# Minibinder designs against a DUF2383 domain-containing protein

A phenylalanine at the very end of the target chain marked one edge of the binding site, which otherwise lay mostly across helices. The target was a DUF2383 domain-containing protein from Planctomycetota, and the binder was a 63-residue helical minibinder.

Target sequence: MAIVTVEDVLECAERFEQMLAAYYGELSEHAAREGVRMLTDYMSRHRVRILEALDKLSCEQVDRTRSVPLRYGPHVADHTCFEGVTLSPDSDAADVLDAAVNFDECLVRLYRQVLQQDVEEDVKELFESLLHAEQRDEIELKKIKAMDYF

Starting binder: MTKEEIRELIRKIFAQLFNGNSKKKFEELLELARKNKSKFTPGQRDYYEIINRIFETYIKHHQ

Co-folded model of the target and the binder:
């Protein structure tokens, strides 16, 4: 059984956020539709802000909290989240928003796997905060797509 | 502005985000929305605030 710590999960999340920021940034530079360029530029910058917040939260943790071992190690580098998601310069905003919700769900699953374990309060508070931030982002993405219901 | 005109304005903003190719048109629609947002339903106002934030972020960084 591989030993995975809280720090390993935070590093996994940071790497995933870096991948998302780069992915959205590349789309923003090459997308054919102005609306998609604006949307993906926003998404890229939003992921940079999340990464900065995550890095700050990680650095603020005491060593004991970061070193807490986890019984079940989530997938540290999950390329599965990008499998079946293929966006191109010709993709429309609906496809981009669907992909973005999928990526949020990947992070939600990551954080839930930690919270489902018997973890101390400081770890629980950290990951509940991270989980709720991703869920709020997911709600916002769904609102952008749901215009026809207003 | 009537309730139906407001709904049509919101639909136009949506269409510009999803299918538009004119930053200037998008800006014009958002400015009209800004002038009339006191007449929006809570849902329409929430949608406007999200979309306006996206646009302003983009303009700030892409001159």
């Amino acid at each position: 059984m591989a030993i995975v710590t809280v720090e390993d999960v935070l590093e996994c999340a940071e790497r995933f956020e870096q991948m998302l920021a780069a992915y959205y940034g590349e789309l923003s530079e090459h997308a054919a539709r102005e609306g998609v360029r604006m949307l993906t530029d926003y998404m890229s910058r939003h992921r940079v802000r999340i990464l900065e917040a995550l890095d700050k939260l990680s650095c603020e943790q005491v060593d004991r909290t970061r070193s807490v071992p986890l019984r079940y190690g989530p997938h540290v580098a999950d390329h599965t989240c990008f499998e079946g998601v293929t966006l191109s310069p010709d993709s429309d905003a609906a496809d981009v928003l669907d992909a973005a919700v999928n990526f949020d769900e990947c992070l939600v699953r990551l954080y839930r796997q930690v919270l489902q374990q018997d973890v101390e309060e400081d770890v629980k508070e950290l990951f509940e905060s991270l989980l709720h931030a991703e869920q709020r982002d997911e709600i916002e993405l769904k609102k952008i797509k749901a215009m026809d219901y207003f | 502005m009537t309730k139906e005109e407001i709904r049509e304005l919101i639909r136009k903003i949506f269409a510009q985000l999803f299918n538009g190719n004119s930053k200037k048109k998008f800006e014009e629609l958002l400015e009209l929305a800004r002038k009339n947002k006191s007449k929006f339903t809570p849902g329409q106002r929430d949608y406007y605030e999200i979309i306006n934030r996206i646009f302003e972020t983009y303009i700030k960084h892409h001159q």

All structures and outcomes here came from computation, and no affinity was measured. Each design was made from, and compared with, the best sequence up to that point, called the parent sequence. Swaps always refer to binder positions.

1. L17E+I51L changed L17 in helix 1, which grazed target G35, V36, A93 and I144, and I51 in helix 3, which rested on I144. The variant was predicted to be a weaker binder than the parent sequence and was dropped. It could not be placed reliably on the target. A charge among nonpolar residues may have been costly, but the two swaps were not separated.

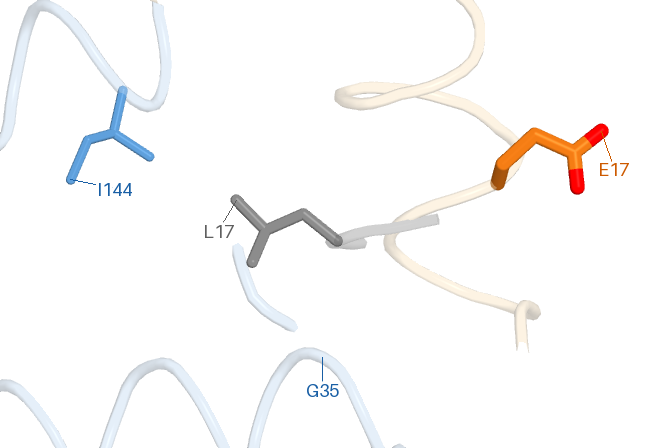
L17E near target G35 and I144, with the variant laid onto the earlier pose (old side chain gray, new one orange, target residues blue). Each close-up shows one of several predicted models, with close polar atoms joined by dashes; the description keeps to bonds found in a majority of the models.

2. F14K replaced a helix 1 ring that lay against target K145 and M147. The variant was predicted to bind more avidly than the parent sequence and took its place. K14 kept the contact with M147. A flexible, positive side chain plausibly suited this loop, with its exposed backbone and acidic D148, better than a ring did.

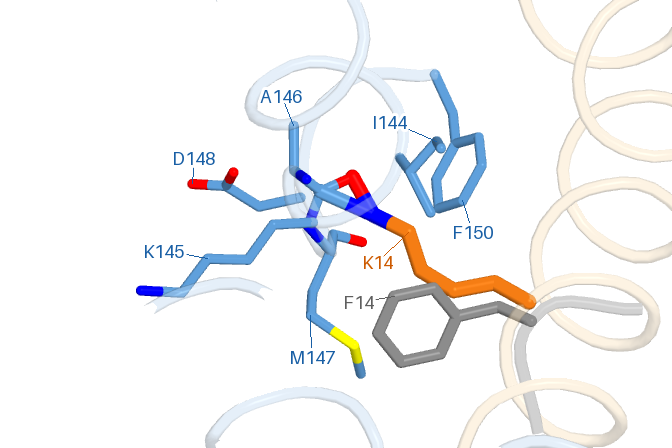
F14K beside target residues I144 to D148 and F150.

3. Q44F+T57W enlarged two helix 3 residues: Q44 brushed target F150, and T57 brushed D41, Y42 and R45. Against the parent sequence, the pair lost on predicted binding by a wide margin and was discarded. F44 settled against F150 and W57 against Y42, R45 and R49, while binder R53 stopped leaning on Y42. The tryptophan may have crowded R53, though either swap could have been responsible.

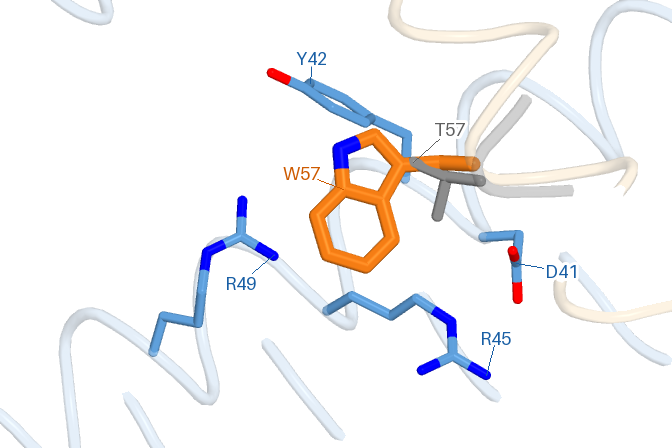
T57W with target D41, Y42, R45 and R49.

4. L17F put a ring where leucine sat against target G35. Predicted binding was worse than that of the parent sequence, which was retained. F17 reached target M38 and L39, but binder F18 lost contact with A94 and binder Y58 lost its hydrogen bond to E34. In this setting, the ring seemed to make room for itself at the expense of other contacts.

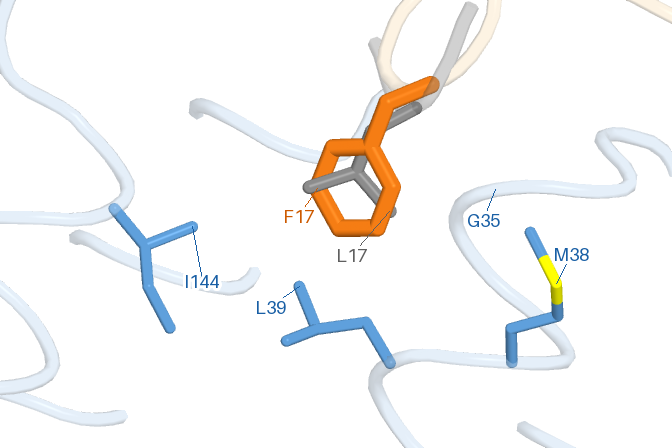
L17F with target G35, M38, L39 and I144.

5. R7K+L17F changed two helix 1 residues, R7 on target F150 and L17 on G35. The predictions classed the pair as affinity-reducing, and it was not kept. K7 made no lasting target contact, and F17 brought the same gains and losses as in design 4. Since L17F had already fared worse alone, the cost of R7K was unclear.

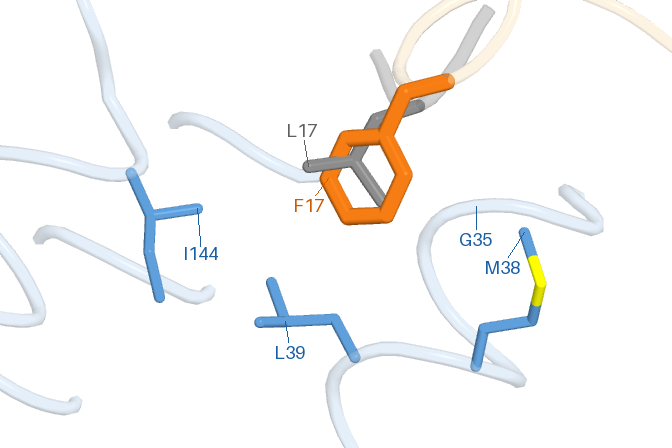
The L17F swap of R7K+L17F, with target G35, M38, L39 and I144.

6. R53L replaced a helix 3 arginine that lay along target Y42, hydrogen-bonded to it and formed a salt bridge with E140. The variant was modelled as a weaker binder than the parent sequence and was set aside. Leucine still touched Y42 but could make neither polar interaction, which probably explained the result. Binder D46 also lost its salt bridge to K143, and binder I51 its contact with I144.

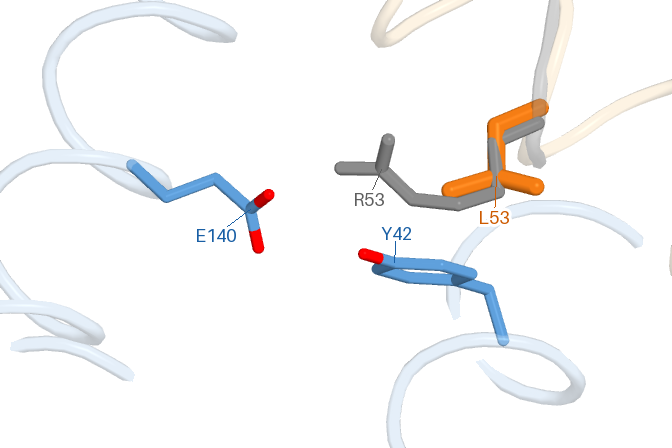
R53L with target Y42 and E140.

7. F18I+I54F altered F18 in helix 1, which covered target A93, A94 and L97, and I54 in helix 3, which nestled against M38, L39 and Y42. The variant was expected to bind far less avidly than the parent sequence and was dropped. No dependable binding mode emerged. Shrinking one hydrophobic anchor while enlarging another may have spoiled the fit, but neither swap was tested alone.

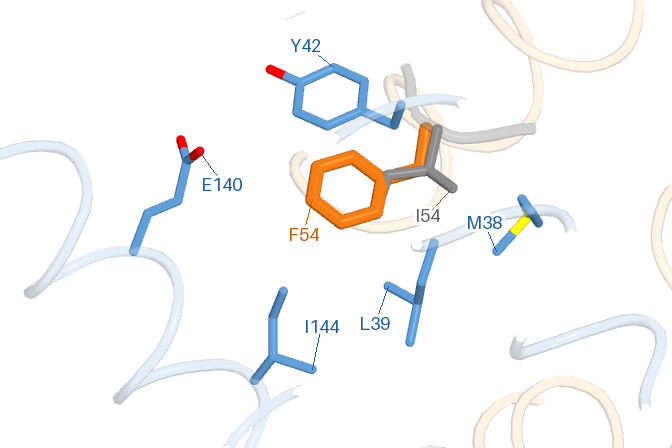
I54F with target M38, L39, Y42, E140 and I144.

8. L17Q+F18T put polar residues in place of L17, on target G35, and F18, on A93, A94 and L97. The pair lost heavily to the parent sequence on modelled binding and went no further. Both new side chains only skimmed the target, and binder I51 left I144, although binder G20 gained a backbone hydrogen bond with E34. That bond apparently could not make up for the lost hydrophobic cover.

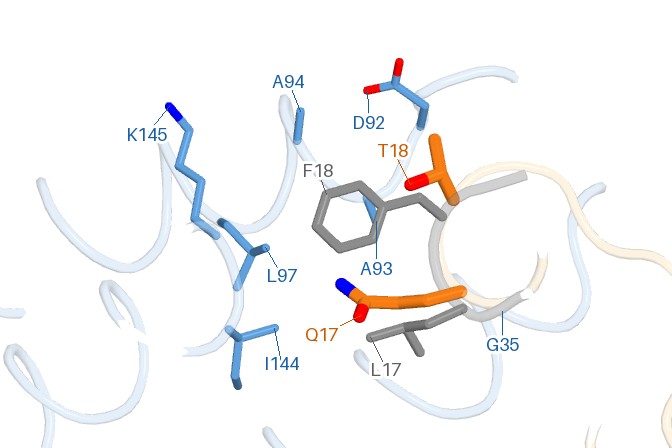
L17Q+F18T with target G35, D92, A93, A94, L97, I144 and K145.

9. G20T+I51Y changed a loop glycine that grazed target E34 and G35, along with the isoleucine resting on I144. Computed binding was worse than that of the parent sequence, which stayed in place. T20 remained marginal, while Y51 lay against I144 and hydrogen-bonded to its backbone. Binder I54 gained I144 and H61 gained D41, but Y47 lost I144, F55 lost M38 and H62 lost D41. The tyrosine may have shifted helix 3, or threonine may have strained the loop.

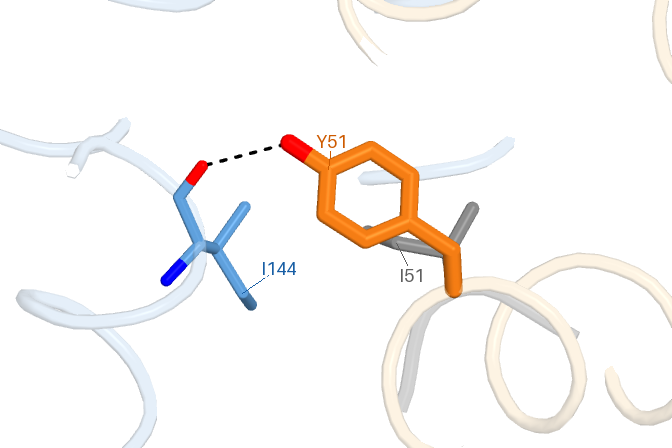
I51Y with target I144.

10. I10M+Y58F changed I10 in helix 1, which touched target F150, and Y58 in helix 3, which lay against E34, R37, M38 and D41 and hydrogen-bonded to E34 and R37. The pair was predicted to be affinity-enhancing and became the parent sequence. M10 stayed on F150, and F58 kept R37, M38 and D41 without the hydrogen bonds. Those bonds thus seemed dispensable, but the contacts did not explain the gain or show which swap supplied it.

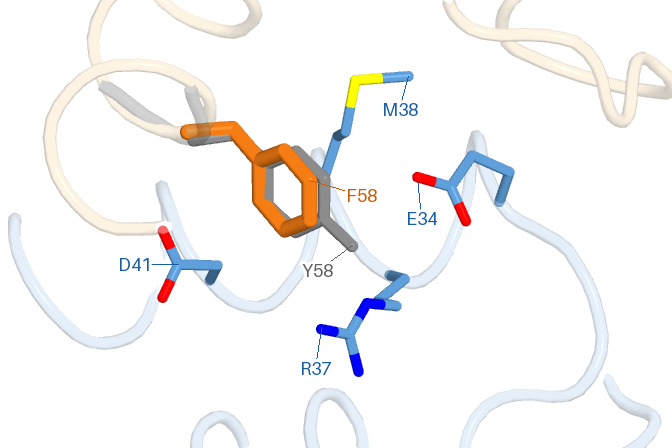
Y58F with target E34, R37, M38 and D41.

11. L17F+G43A changed the leucine on target G35 and a glycine in helix 3 with no persistent target contact. The variant was a weaker predicted binder than the parent sequence and was not carried forward. F17 met L39 and A43 just reached M147, while binder K14 lost a hydrogen bond that it made to the K145 backbone in the parent sequence. The ring may again have disturbed helix 1.

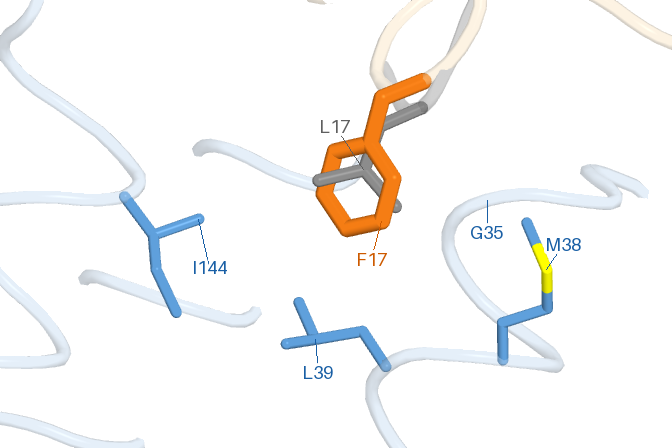
The L17F swap of L17F+G43A, with target G35, M38, L39 and I144.

12. L17F+D46E combined the swap beside target G35 with a lengthening of D46, the helix 3 salt-bridge partner of K143. The variant was predicted to bind less avidly than the parent sequence and was dropped. E46 kept the bridge and also lay against K143. F17 reached M38 and L39, and binder F18 again lost A94, which suggested the same crowding as in design 4.

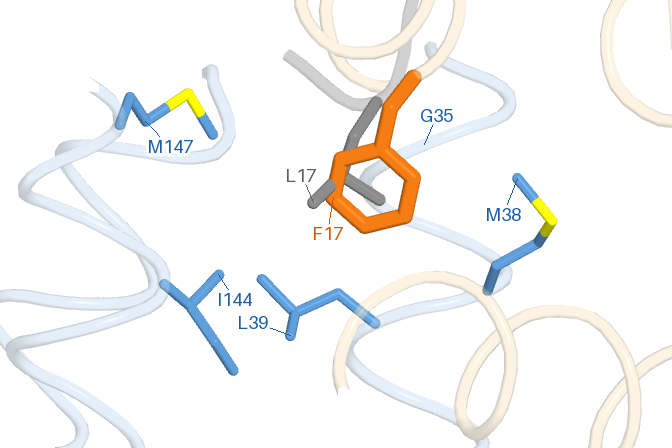
The L17F swap of L17F+D46E, with target G35, M38, L39, I144 and M147.

13. L17F+R45S changed L17, on target G35, and the binder's R45 in helix 3, which had no stable target contact. Against the parent sequence, the pair lost on computed binding and was discarded. S45 stayed clear of the target, and F17 lay against L39, A93 and I144. Binder K14 moved its backbone hydrogen bond from K145 to M147, G20 gained one with E34, and D46 lost its bridge to K143. The binder appeared to have settled differently.

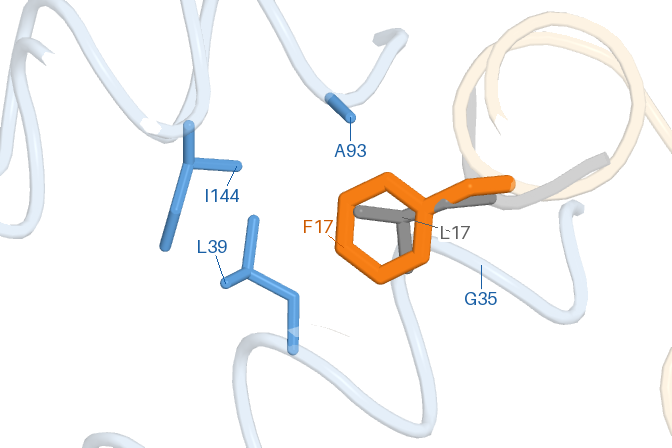
The L17F swap of L17F+R45S, with target G35, L39, A93 and I144.

14. F18W enlarged the ring that covered target A93, A94, L97 and I144. Predicted binding was worse than that of the parent sequence, so F18 stayed. Tryptophan touched the same residues, leaving the contacts with no explanation to offer. Phenylalanine may already have been the size this patch could best accommodate.

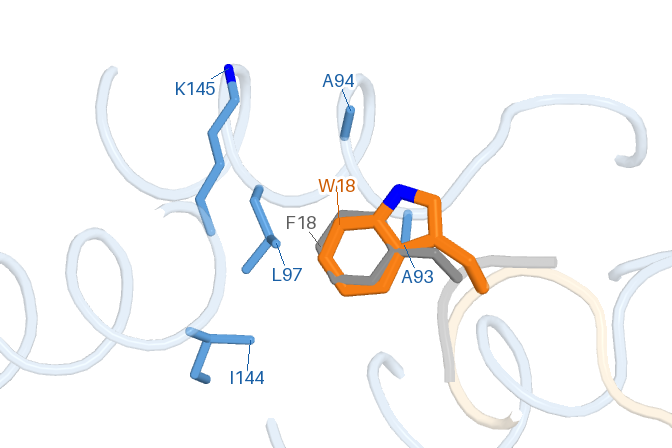
F18W with target A93, A94, L97, I144 and K145.

15. L17F+I51M changed the leucine on target G35 and the isoleucine on I144. The predictions classed the pair as affinity-enhancing, and it became the parent sequence. F17 now spanned G35, M38 and L39, M51 only brushed I144, and binder F55 lost M38. Every earlier design with L17F had fared worse, so a flexible, unbranched methionine may have made room for the ring. I51M was never tested alone, however, and might have helped independently.

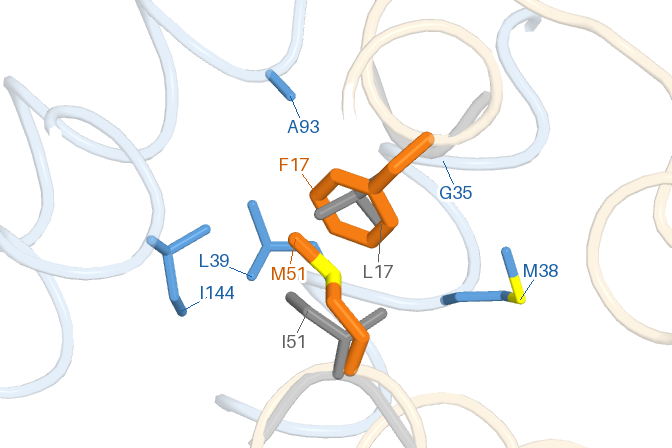
L17F+I51M with target G35, M38, L39, A93 and I144.

16. H61Y replaced a histidine at the end of helix 3 that lay against target R45 and hydrogen-bonded to it. The variant was predicted to be roughly equivalent to the parent sequence, which was retained. Y61 kept the contact without the hydrogen bond, suggesting that either ring could serve at this edge of the site.

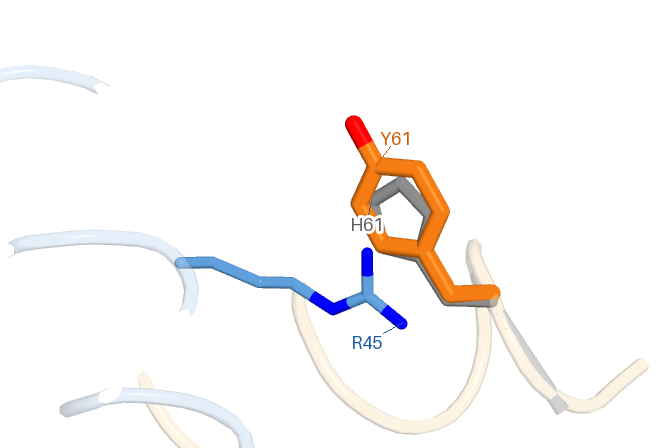
H61Y with target R45.

17. Y47F removed the hydroxyl from a helix 3 tyrosine set against target I144, M147 and F150. The variant was predicted to bind less avidly than the parent sequence and was dropped. F47 only grazed I144, M147 and Y149, and binder R11 lost F150, although M51 moved onto I144. The hydroxyl had no evident hydrogen bond to the target, but may have helped seat the target's tail.

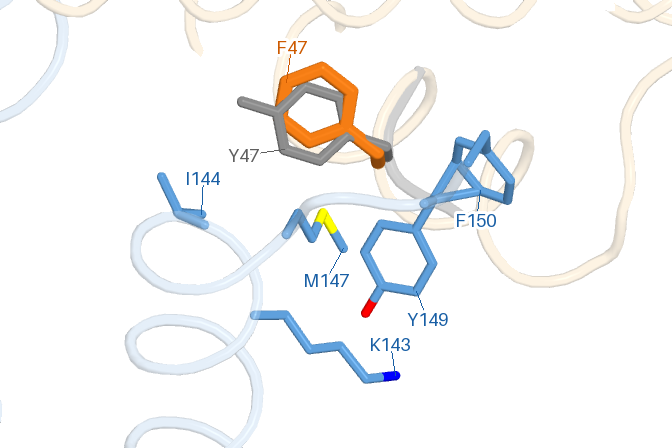
Y47F with target K143, I144, M147, Y149 and F150.

18. R11Y replaced a helix 1 arginine lying against target F150. It roughly tied with the parent sequence on predicted binding and was not adopted. Y11 also rested on F150, probably because guanidinium and aromatic groups can both offer a flat face to a ring.

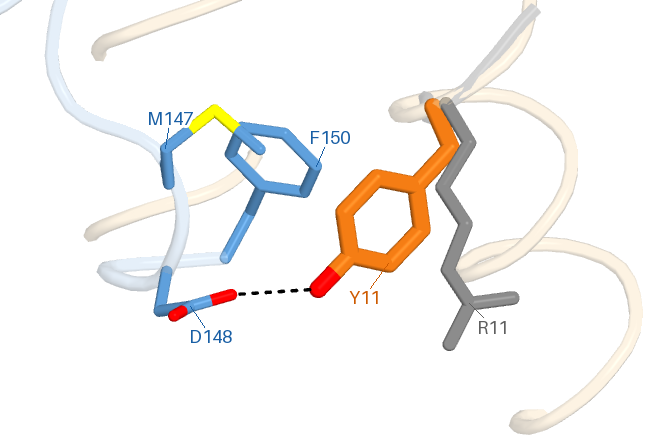
R11Y with target M147, D148 and F150.

The best sequence overall was design 15, carrying I10M+F14K+L17F+I51M+Y58F. It was predicted to bind far better than the starting binder, and its interface was modelled with confidence.

Final binder: MTKEEIRELMRKIKAQFFNGNSKKKFEELLELARKNKSKFTPGQRDYYEIMNRIFETFIKHHQ

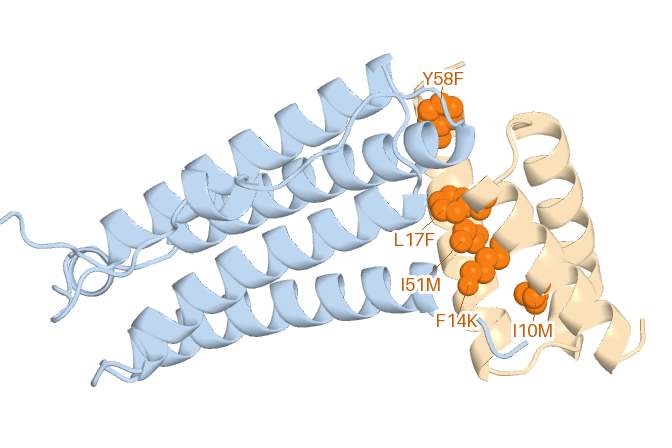
The final complex, with the target pale blue, the binder pale orange and side chains that differ from the start as orange spheres.

The predictions favored a hydrophobic center of well-matched size: binder F18 on target A93, A94, L97 and I144, I54 on M38, L39 and Y42, and I50 on I144 and its neighbors. Phenylalanine at 17, over G35, M38 and L39, was favored only together with M51. F58 covered R37, M38 and D41 without needing a hydroxyl.

Around this center, the predictions favored complementary charges, with R53 engaging target Y42 and E140 and an acid at 46 facing K143. Lysine was preferred to phenylalanine at 14, and in the final model it bonded to the K145 backbone and paired with D148. The target's terminal F150 was surrounded by binder R7, M10, R11, K14 and Y47. Positions 11 and 61 tolerated tyrosine.

On the evidence of single swaps, the predictions argued against tryptophan at 18, leucine at 53, phenylalanine at 47, and phenylalanine at 17 with I51 still in place. Polar residues at 17, smaller ones at 18, and bulky rings at 44, 51, 54 or 57 also looked unfavorable, though these were seen only in paired swaps.